Designing a nanobody against Agrobacterium tumefaciens insertion element IS136 uncharacterized protein

Target, the IS136 uncharacterized protein: MGNHAMLLEKHTAVRKGRLHDGKVMVMRSNLRWCSDGLEFACWNGEVIRLAFIIDAFDREIIAWTAVANAGISGSDVRDMMLEAVEKRFHATRAPHAIEHLSDNGSAYTARDTRLFAQALNLTPCFTPVASPQSNGMSEAFVKTLKRDYIRISALPDAQTALRLIDGWIEDYNEIHPHSALKMASPRQFIRAKSI

Starting nanobody, numbered sequentially along the chain: QVQLQESGGGLVQPGGSLRLSCAASGFDLYLVKMSWVRQAPGEGREWVSTIEGLVGTTYYADSVEGRFTIARDNVKNTLYLLMDSLKSDDTAVYYCARLRIKSDRDIFDYWGQGTQVTVSS

In silico complex, binder last:
């Protein structure tokens, strides 16, 4: 892992927003994406690890991937990044630079992952542990997914859980109200602001 | 719009060589995983080879390793399959396809129309 603490301190001093204010204002969709993950267990003890990319402004989960009984790899993250770019832009490169914010996990900090992100026109950024806005969005999504989808679903095994995730994320994006969006869902919010 | 168009198939004798091409449009071929998949008459589809995006790591089915080479030309946005030492059981329609892996599943989200390769004496 090496110099993650050193990297965070030096890198954050260069960002346009205010680092330690803890409030990075994002004024529209596709300026900053945040990536994070969570894990949960199935009834038979199998473990699912899910990674996701969320838009810091409209709160949509743009892309996600999940694995059973294993860790999320750098290759998984790279495939997820490409999926996100294609979903938003119908192209393999974003039309402008987008900050891609993540924690200091090795899958995200790997050289191949950073080079791949840059080829997609994503700018790899790594949050300080105390970044409330980024942590708050990812944390709120994780809590909602666990409370409103995982806890209420029958999850006998990993195969079942993996089949259900797409429907959970689709329902979250299309239906689930967000107080930060004046009780709109992420996609309702996106549709309204496209004026 | 994403499009894939194969070419370069034909009739060749056993032991011969052939180069298939797959012209891609609507995306940067360099950034995605690309595969060759073949289908012999009356058979299911059989994976042949894959090249990873950016780094370009290559993978081959056991049946073709050492004989086939997957390659790409970023200027022409074209994928290739260089086939050497062809055998009669290489006879198939060859497709190029764009591969994405999600949740450890292979997803071929775009396919070409295919090009026929026939190996016969």
């Amino acid at each position: 892992m090496g110099n993650h603490a050193m990297l965070l301190e030096k890198h954050t001093a260069v960002r346009k927003g205010r680092l330690h204010d803890g409030k990075v204002m994002v004024m529209r969709s596709n300026l900053r994406w945040c990536s994070d993950g969570l894990e949960f267990a199935c009834w038979n003890g199998e473990v699912i690890r899910l990674a996701f990319i969320i838009d810091a402004f409209d709160r949509e989960i743009i892309a996600w991937t999940a694995v059973a009984n294993a860790g999320i790899s750098g290759s998984d993250v790279r495939d997820m990044m490409l999926e996100a770019v294609e979903k938003r832009f119908h192209a393999t490169r974003a039309p402008h630079a987008i900050e891609h914010l993540s924690d200091n996990g090795s899958a995200y900090t790997a050289r191949d992952t950073r080079l791949f992100a840059q080829a997609l026109n994503l700018t790899p950024c790594f949050t300080p542990v105390a970044s409330p806005q980024s942590n708050g969005m990812s944390e709120a999504f994780v809590k909602t997914l666990k409370r409103d989808y995982i806890r209420i679903s029958a999850l006998p095994d990993a195969q079942t859980a993996l089949r259900l995730i797409d429907g959970w994320i689709e329902d979250y994006n299309e239906i689930h109200p967000h107080s930060a969006l004046k009780m709109a869902s992420p996609r309702q919010f996106i549709r309204a602001k496209s004026i | 719009q994403v499009q894939l168009q194969e070419s370069g198939g034909g009739l060749v004798q056993p032991g011969g060589s052939l180069r298939l091409s797959c012209a891609a449009s609507g995306f940067d071929l360099y950034l995605v995983k690309m595969s060759w998949v073949r289908q012999a008459p009356g058979e299911g589809r059989e994976w042949v080879s894959t090249i990873e995006g950016l780094v370009g790591t290559t993978y081959y089915a056991d049946s073709v390793e050492g004989r086939f080479t997957i390659a790409r030309d970023n200027v022409k946005n074209t994928l290739y399959l260089l086939m050497d030492s062809l055998k009669s059981d290489d006879t198939a329609v060859y497709y190029c396809a764009r591969l994405r892996i999600k949740s450890d599943r292979d997803i071929f989200d775009y396919w070409g129309q295919g090009t026929q390769v026939t190996v016969s004496s």

All structures and binding effects described here are computed rather than measured.

Trial 1. Changing L to W at position 31 in the binder's CDR1 is predicted to be severely damaging. L31 lightly brushes target L82, T92, F116, A119 and L120, whereas with W31 the binder cannot be placed reliably. The indole may be too large for this mostly hydrophobic spot. The starting nanobody remains the working design, which only a higher-ranking variant replaces.

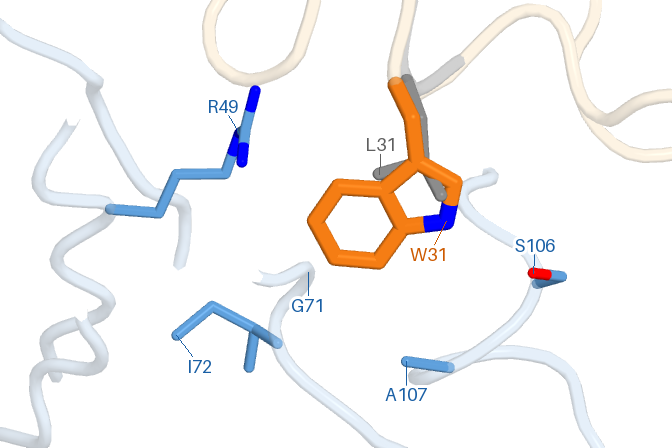
L (gray) to W (orange) at position 31, with target R49, I72 and S106 (blue) and the old binder overlaid on the new pose. These views use one predicted model apiece and draw its polar contacts as dashes; a bond that most other predictions lack is treated as absent in the text.

Trial 2. D to G at position 104 in CDR3 is predicted to be tolerated. A glancing contact with target V67 gives way to one with A66, suggesting that the aspartate contributes little.

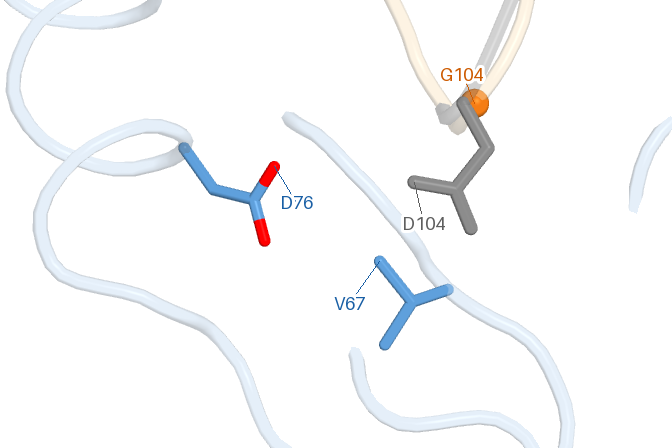
D to G at position 104, with target V67 and D76.

Trial 3. L to F at position 54 and V to T at 55 in CDR2, with I to S at 107 in CDR3, rank about level and are not kept. F54 adds target D112 to the leucine's contacts with L115 and F116, T55 grazes the surface, and position 107 stays unengaged. The binder shifts, gaining a salt bridge from its E52 to target R78 but losing hydrogen bonds to T92 and W64, perhaps an even trade.

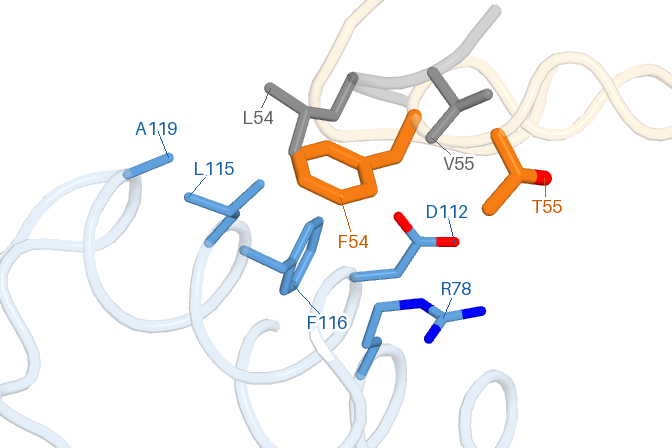
L to F at position 54 and V to T at 55, with target R78, D112 and F116.

Trial 4. L to F at position 54, with I to V at 101 and D to P at 106 in CDR3, ranks slightly higher and becomes the working design. The larger ring reaches A119 as well as L115 and F116 on a target helix. Position 101 still skims target D79, and 106 has no stable partner. Broader hydrophobic contact is a plausible cause, though no mutation is isolated.

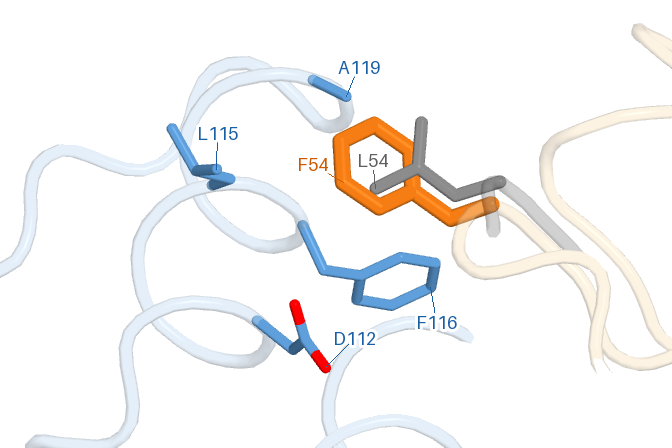
L to F at position 54, with target L115, F116 and A119.

Trial 5. Y to Q at position 30, K to D at 33 and S to Y at 103 leave the ranking essentially unchanged. Position 30 remains unengaged. D33 puts a like charge beside target D79, where lysine forms a salt bridge. Y103 may compensate by lying against target T65, A66 and L162 and hydrogen bonding to W64 and D166.

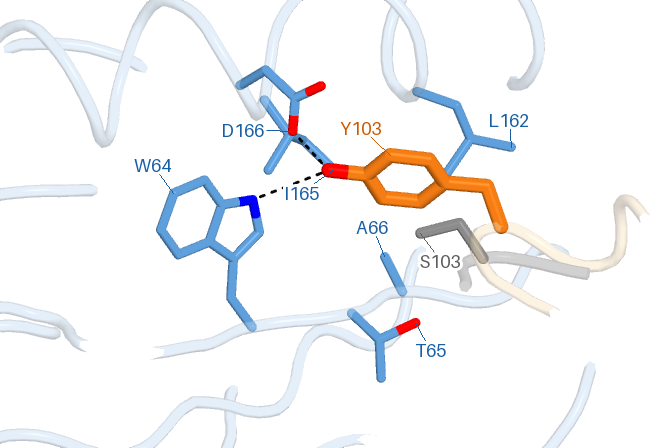
S to Y at position 103, with target W64, L162 and D166.

Trial 6. Together, F to L at position 54, V to T at 101 and D to G at 104 are expected to hurt. L54 and T101 keep their predecessors' partners, and G104 removes a like charge near target D76. Binder D28 and L31 lose target R93, but other contacts form, so the cause is unclear.

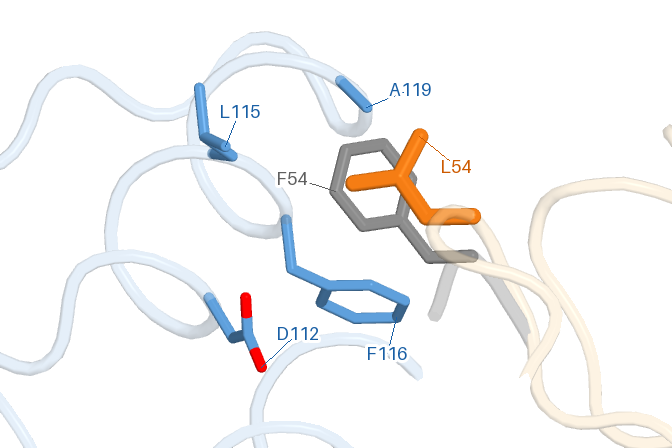
F to L at position 54, with target L115, F116 and A119.

Trial 7. G to P at position 53 and D to E at 104 are predicted to be tolerated, without benefit. P53 gains contact with target F116, and the longer E104 rests against V67. Lost contacts with target R93 and D112 may offset these gains.

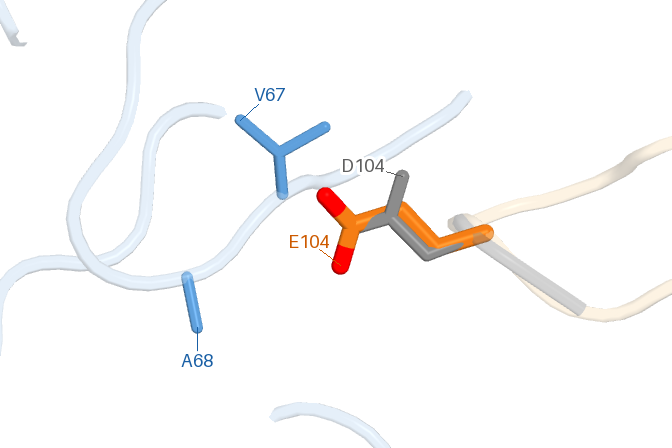
D to E at position 104, with target V67 and A68.

Trial 8. With D to I at position 28, E to N at 52 and F to M at 54, the design ranks much as before. I28 gives up a salt bridge to target R93, N52 loses a faint contact with S75, and M54 keeps F116 while trading L115 and A119 for D112. New contacts, including binder L31 with target A119, may compensate.

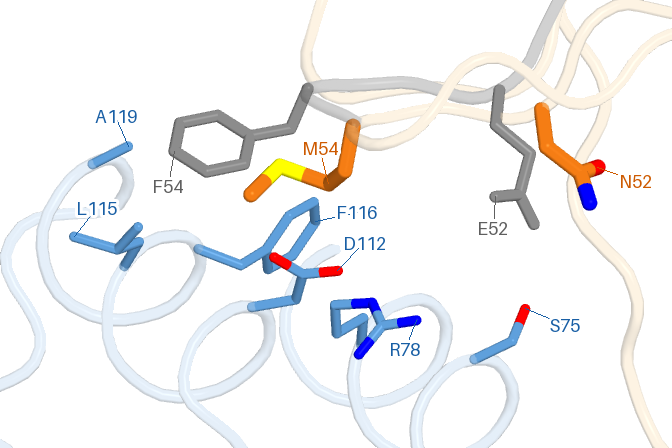
F to M at position 54 and E to N at 52, with target S75, D112 and F116.

Trial 9. V to T at position 55 is predicted to be advantageous and enters the working design. Threonine swaps a methyl for a hydroxyl and sits more loosely against target D112, while binder F54 reaches D112 and binder E52 forms a salt bridge with target R78. A polar group may suit these charged surroundings, though trial 3 suggests that the benefit depends on accompanying mutations.

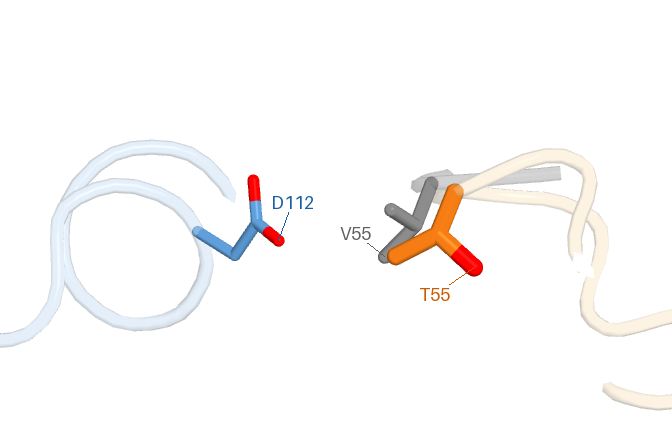
V to T at position 55, with target D112.

Trial 10. D to P at position 28 and G to V at 53 are expected to help, and both are carried forward. P28 settles against target T92, which the aspartate only grazes. V53, like the glycine, has no lasting target contact. Both mutations restrict the backbone and may steady the loops, but their contributions cannot be separated.

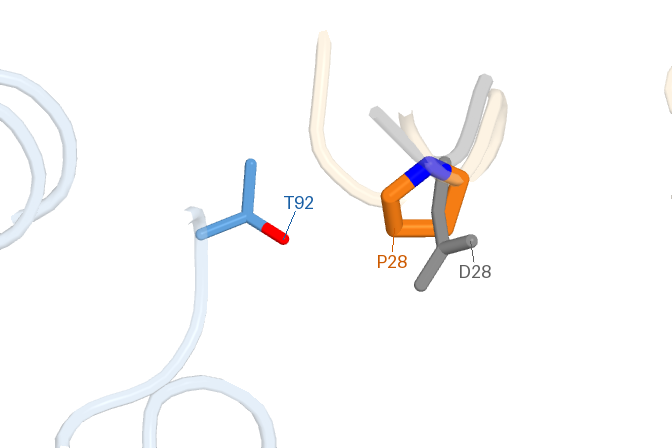
D to P at position 28, with target T92.

Trial 11. L to N at position 31, F to I at 54 and D to W at 104 rank far lower. N31 exchanges hydrophobic contact with target F116 and L120 for a hydrogen bond to the T92 backbone. I54 retains target L115 and F116, and W104 engages V67, A70 and D76. Losing the leucine is a likely cause, consistent with trial 1 but not isolated here.

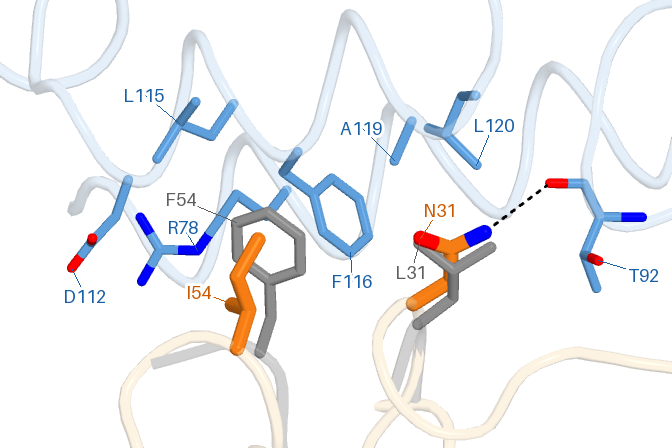
L to N at position 31 and F to I at 54, with target T92, F116 and L120.

Trial 12. S to G at position 103 makes little difference to the ranking. Like serine, glycine hydrogen bonds to target T65 and A66, now entirely through its backbone. This strand apparently needs no particular side chain opposite it.

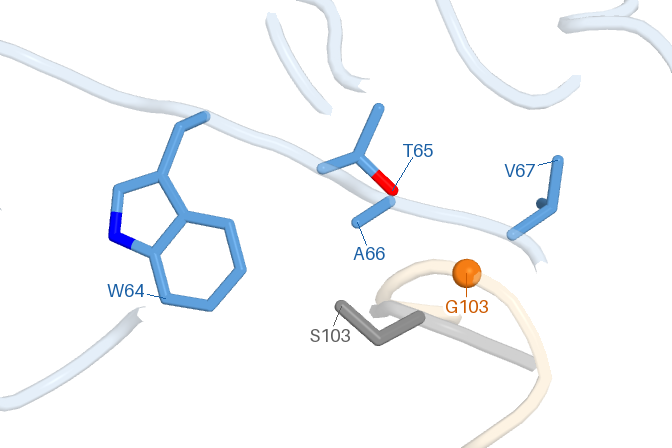
S to G at position 103, with target T65 and A66.

Trial 13. P to D at position 28, T to V at 55 and V to T at 101 probably rank lower. D28 hydrogen bonds to target T92 in place of proline's packing, V55 still meets D112, and T101 keeps the backbone bond to D79. Any cost may reflect lost hydrogen bonds from CDR3 to target W64 and T65.

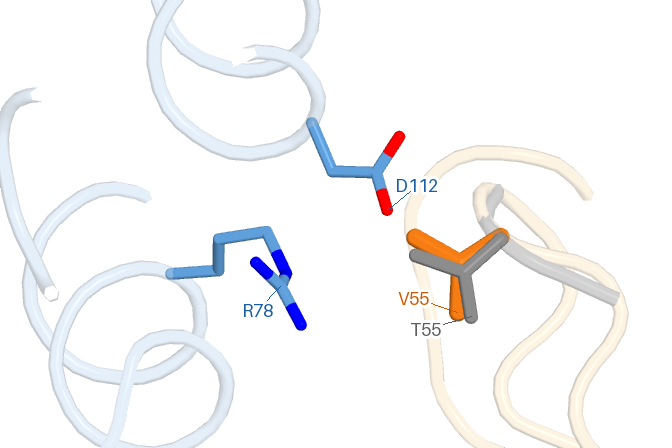
T to V at position 55, with target R78 and D112.

Trial 14. Combining P to D at position 28, F to M at 54 and T to V at 55 is predicted to be damaging. Positions 54 and 55 keep their partners, but D28 scarcely reaches target T92, and binder L31 loses target F116 and L120. That hydrophobic loss may add to the cost of undoing trial 9.

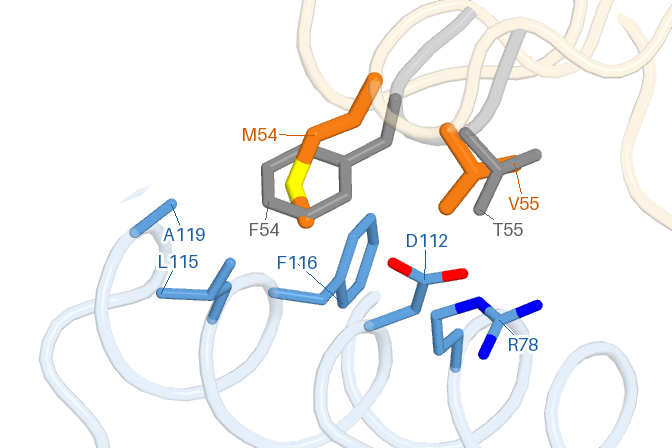
F to M at position 54 and T to V at 55, with target D112, L115 and F116.

Trial 15. E to Y at position 52, R to K at 98 and D to S at 104 rank lower. Y52 replaces the salt bridge to target R78 with a hydrogen bond, K98 preserves the bridge to E86, and S104 loosens contact with V67. Packing against target D79 and D112 also diminishes, so the cost may be shared.

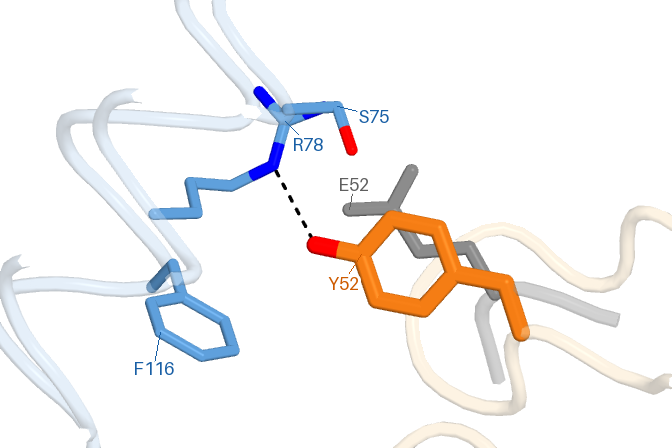
E to Y at position 52, with target S75, R78 and F116.

Trial 16. P to N at position 28, E to H at 52 and F to M at 54 are expected to hurt badly. N28 loses target T92, H52 loses R78, and M54 leaves L115 and F116 for R78 and D112. The binder moves on the target, perhaps because CDR1 and CDR2 lose their footing together.

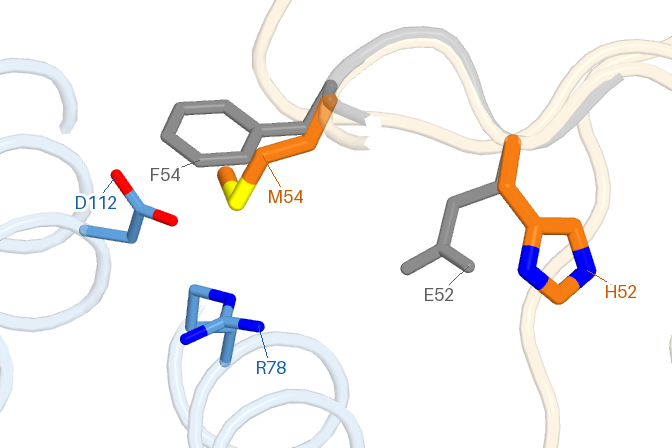
F to M at position 54 and E to H at 52, with target R78 and D112 and the old binder overlaid on the new pose.

Trial 17. E to D at position 52 ranks on a par with the working design. The shorter acid only brushes target S75 and R78. The salt bridge therefore seems dispensable, although new contacts with the target's N-terminus may mask its loss.

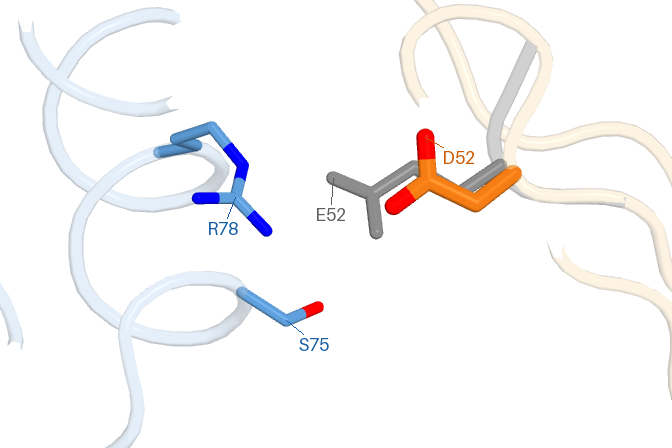
E to D at position 52, with target S75 and R78.

Trial 18. S to N at position 103 is predicted to be tolerated. Asparagine still bonds to the backbone of target A66 and adds packing against W64 and L162. As in trial 12, the backbone appears to matter more than the side chain.

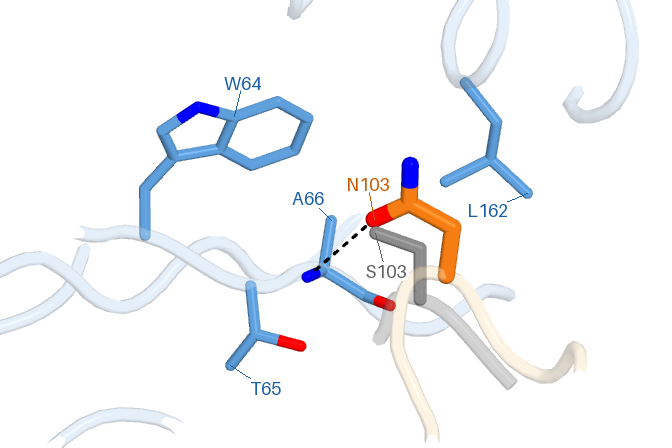
S to N at position 103, with target W64, A66 and L162.

Trial 19. F to Y at position 54 and R to H at 100 rank about the same and are not kept. Y54 preserves packing against target L115 and F116 and hydrogen bonds to their backbone. This may balance H100, which stays against target D79 and E83 but lacks arginine's salt bridge to E83.

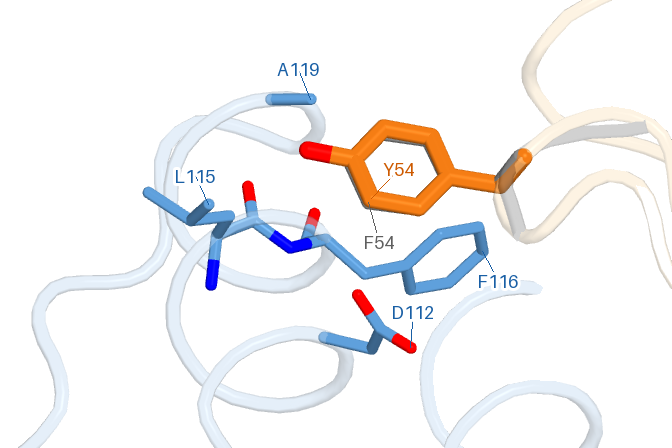
F to Y at position 54, with target L115 and F116.

The best design comes from trial 10 and carries P28, V53, F54, T55, V101 and P106. It ranks far higher than the start, and its interface is predicted with confidence.

Final nanobody: QVQLQESGGGLVQPGGSLRLSCAASGFPLYLVKMSWVRQAPGEGREWVSTIEVFTGTTYYADSVEGRFTIARDNVKNTLYLLMDSLKSDDTAVYYCARLRVKSDRPIFDYWGQGTQVTVSS

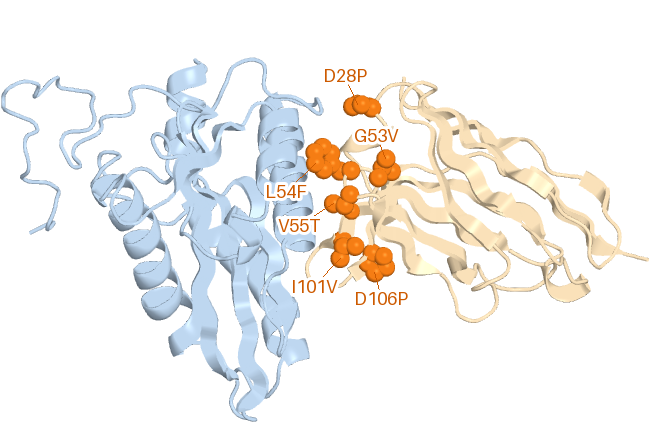
The final complex, with the target pale blue, the binder pale orange and side chains that differ from the start as orange spheres.

The predictions favor a binder that covers the target's hydrophobic L115, F116 and L120, using leucine at position 31 and preferably an aromatic ring at 54. Threonine at 55, beside target D112, is the only gain traced to a single mutation, while P28 and V53 are favored as a pair.

The favored design meets the target's acidic D79, E83 and E86 with positive side chains at binder positions 33, 98, 100 and 102, although the charges at 33 and 100 can be lost alongside other mutations. Either acid suits position 52, near target R78. Backbone hydrogen bonds link CDR3 to the target's W64 to A66 strand, leaving freedom in the side chain at 103. The predictions argue against a very bulky residue at 31, probably a polar one there too, and combinations that put a ring at 52 or give up both P28 and T55.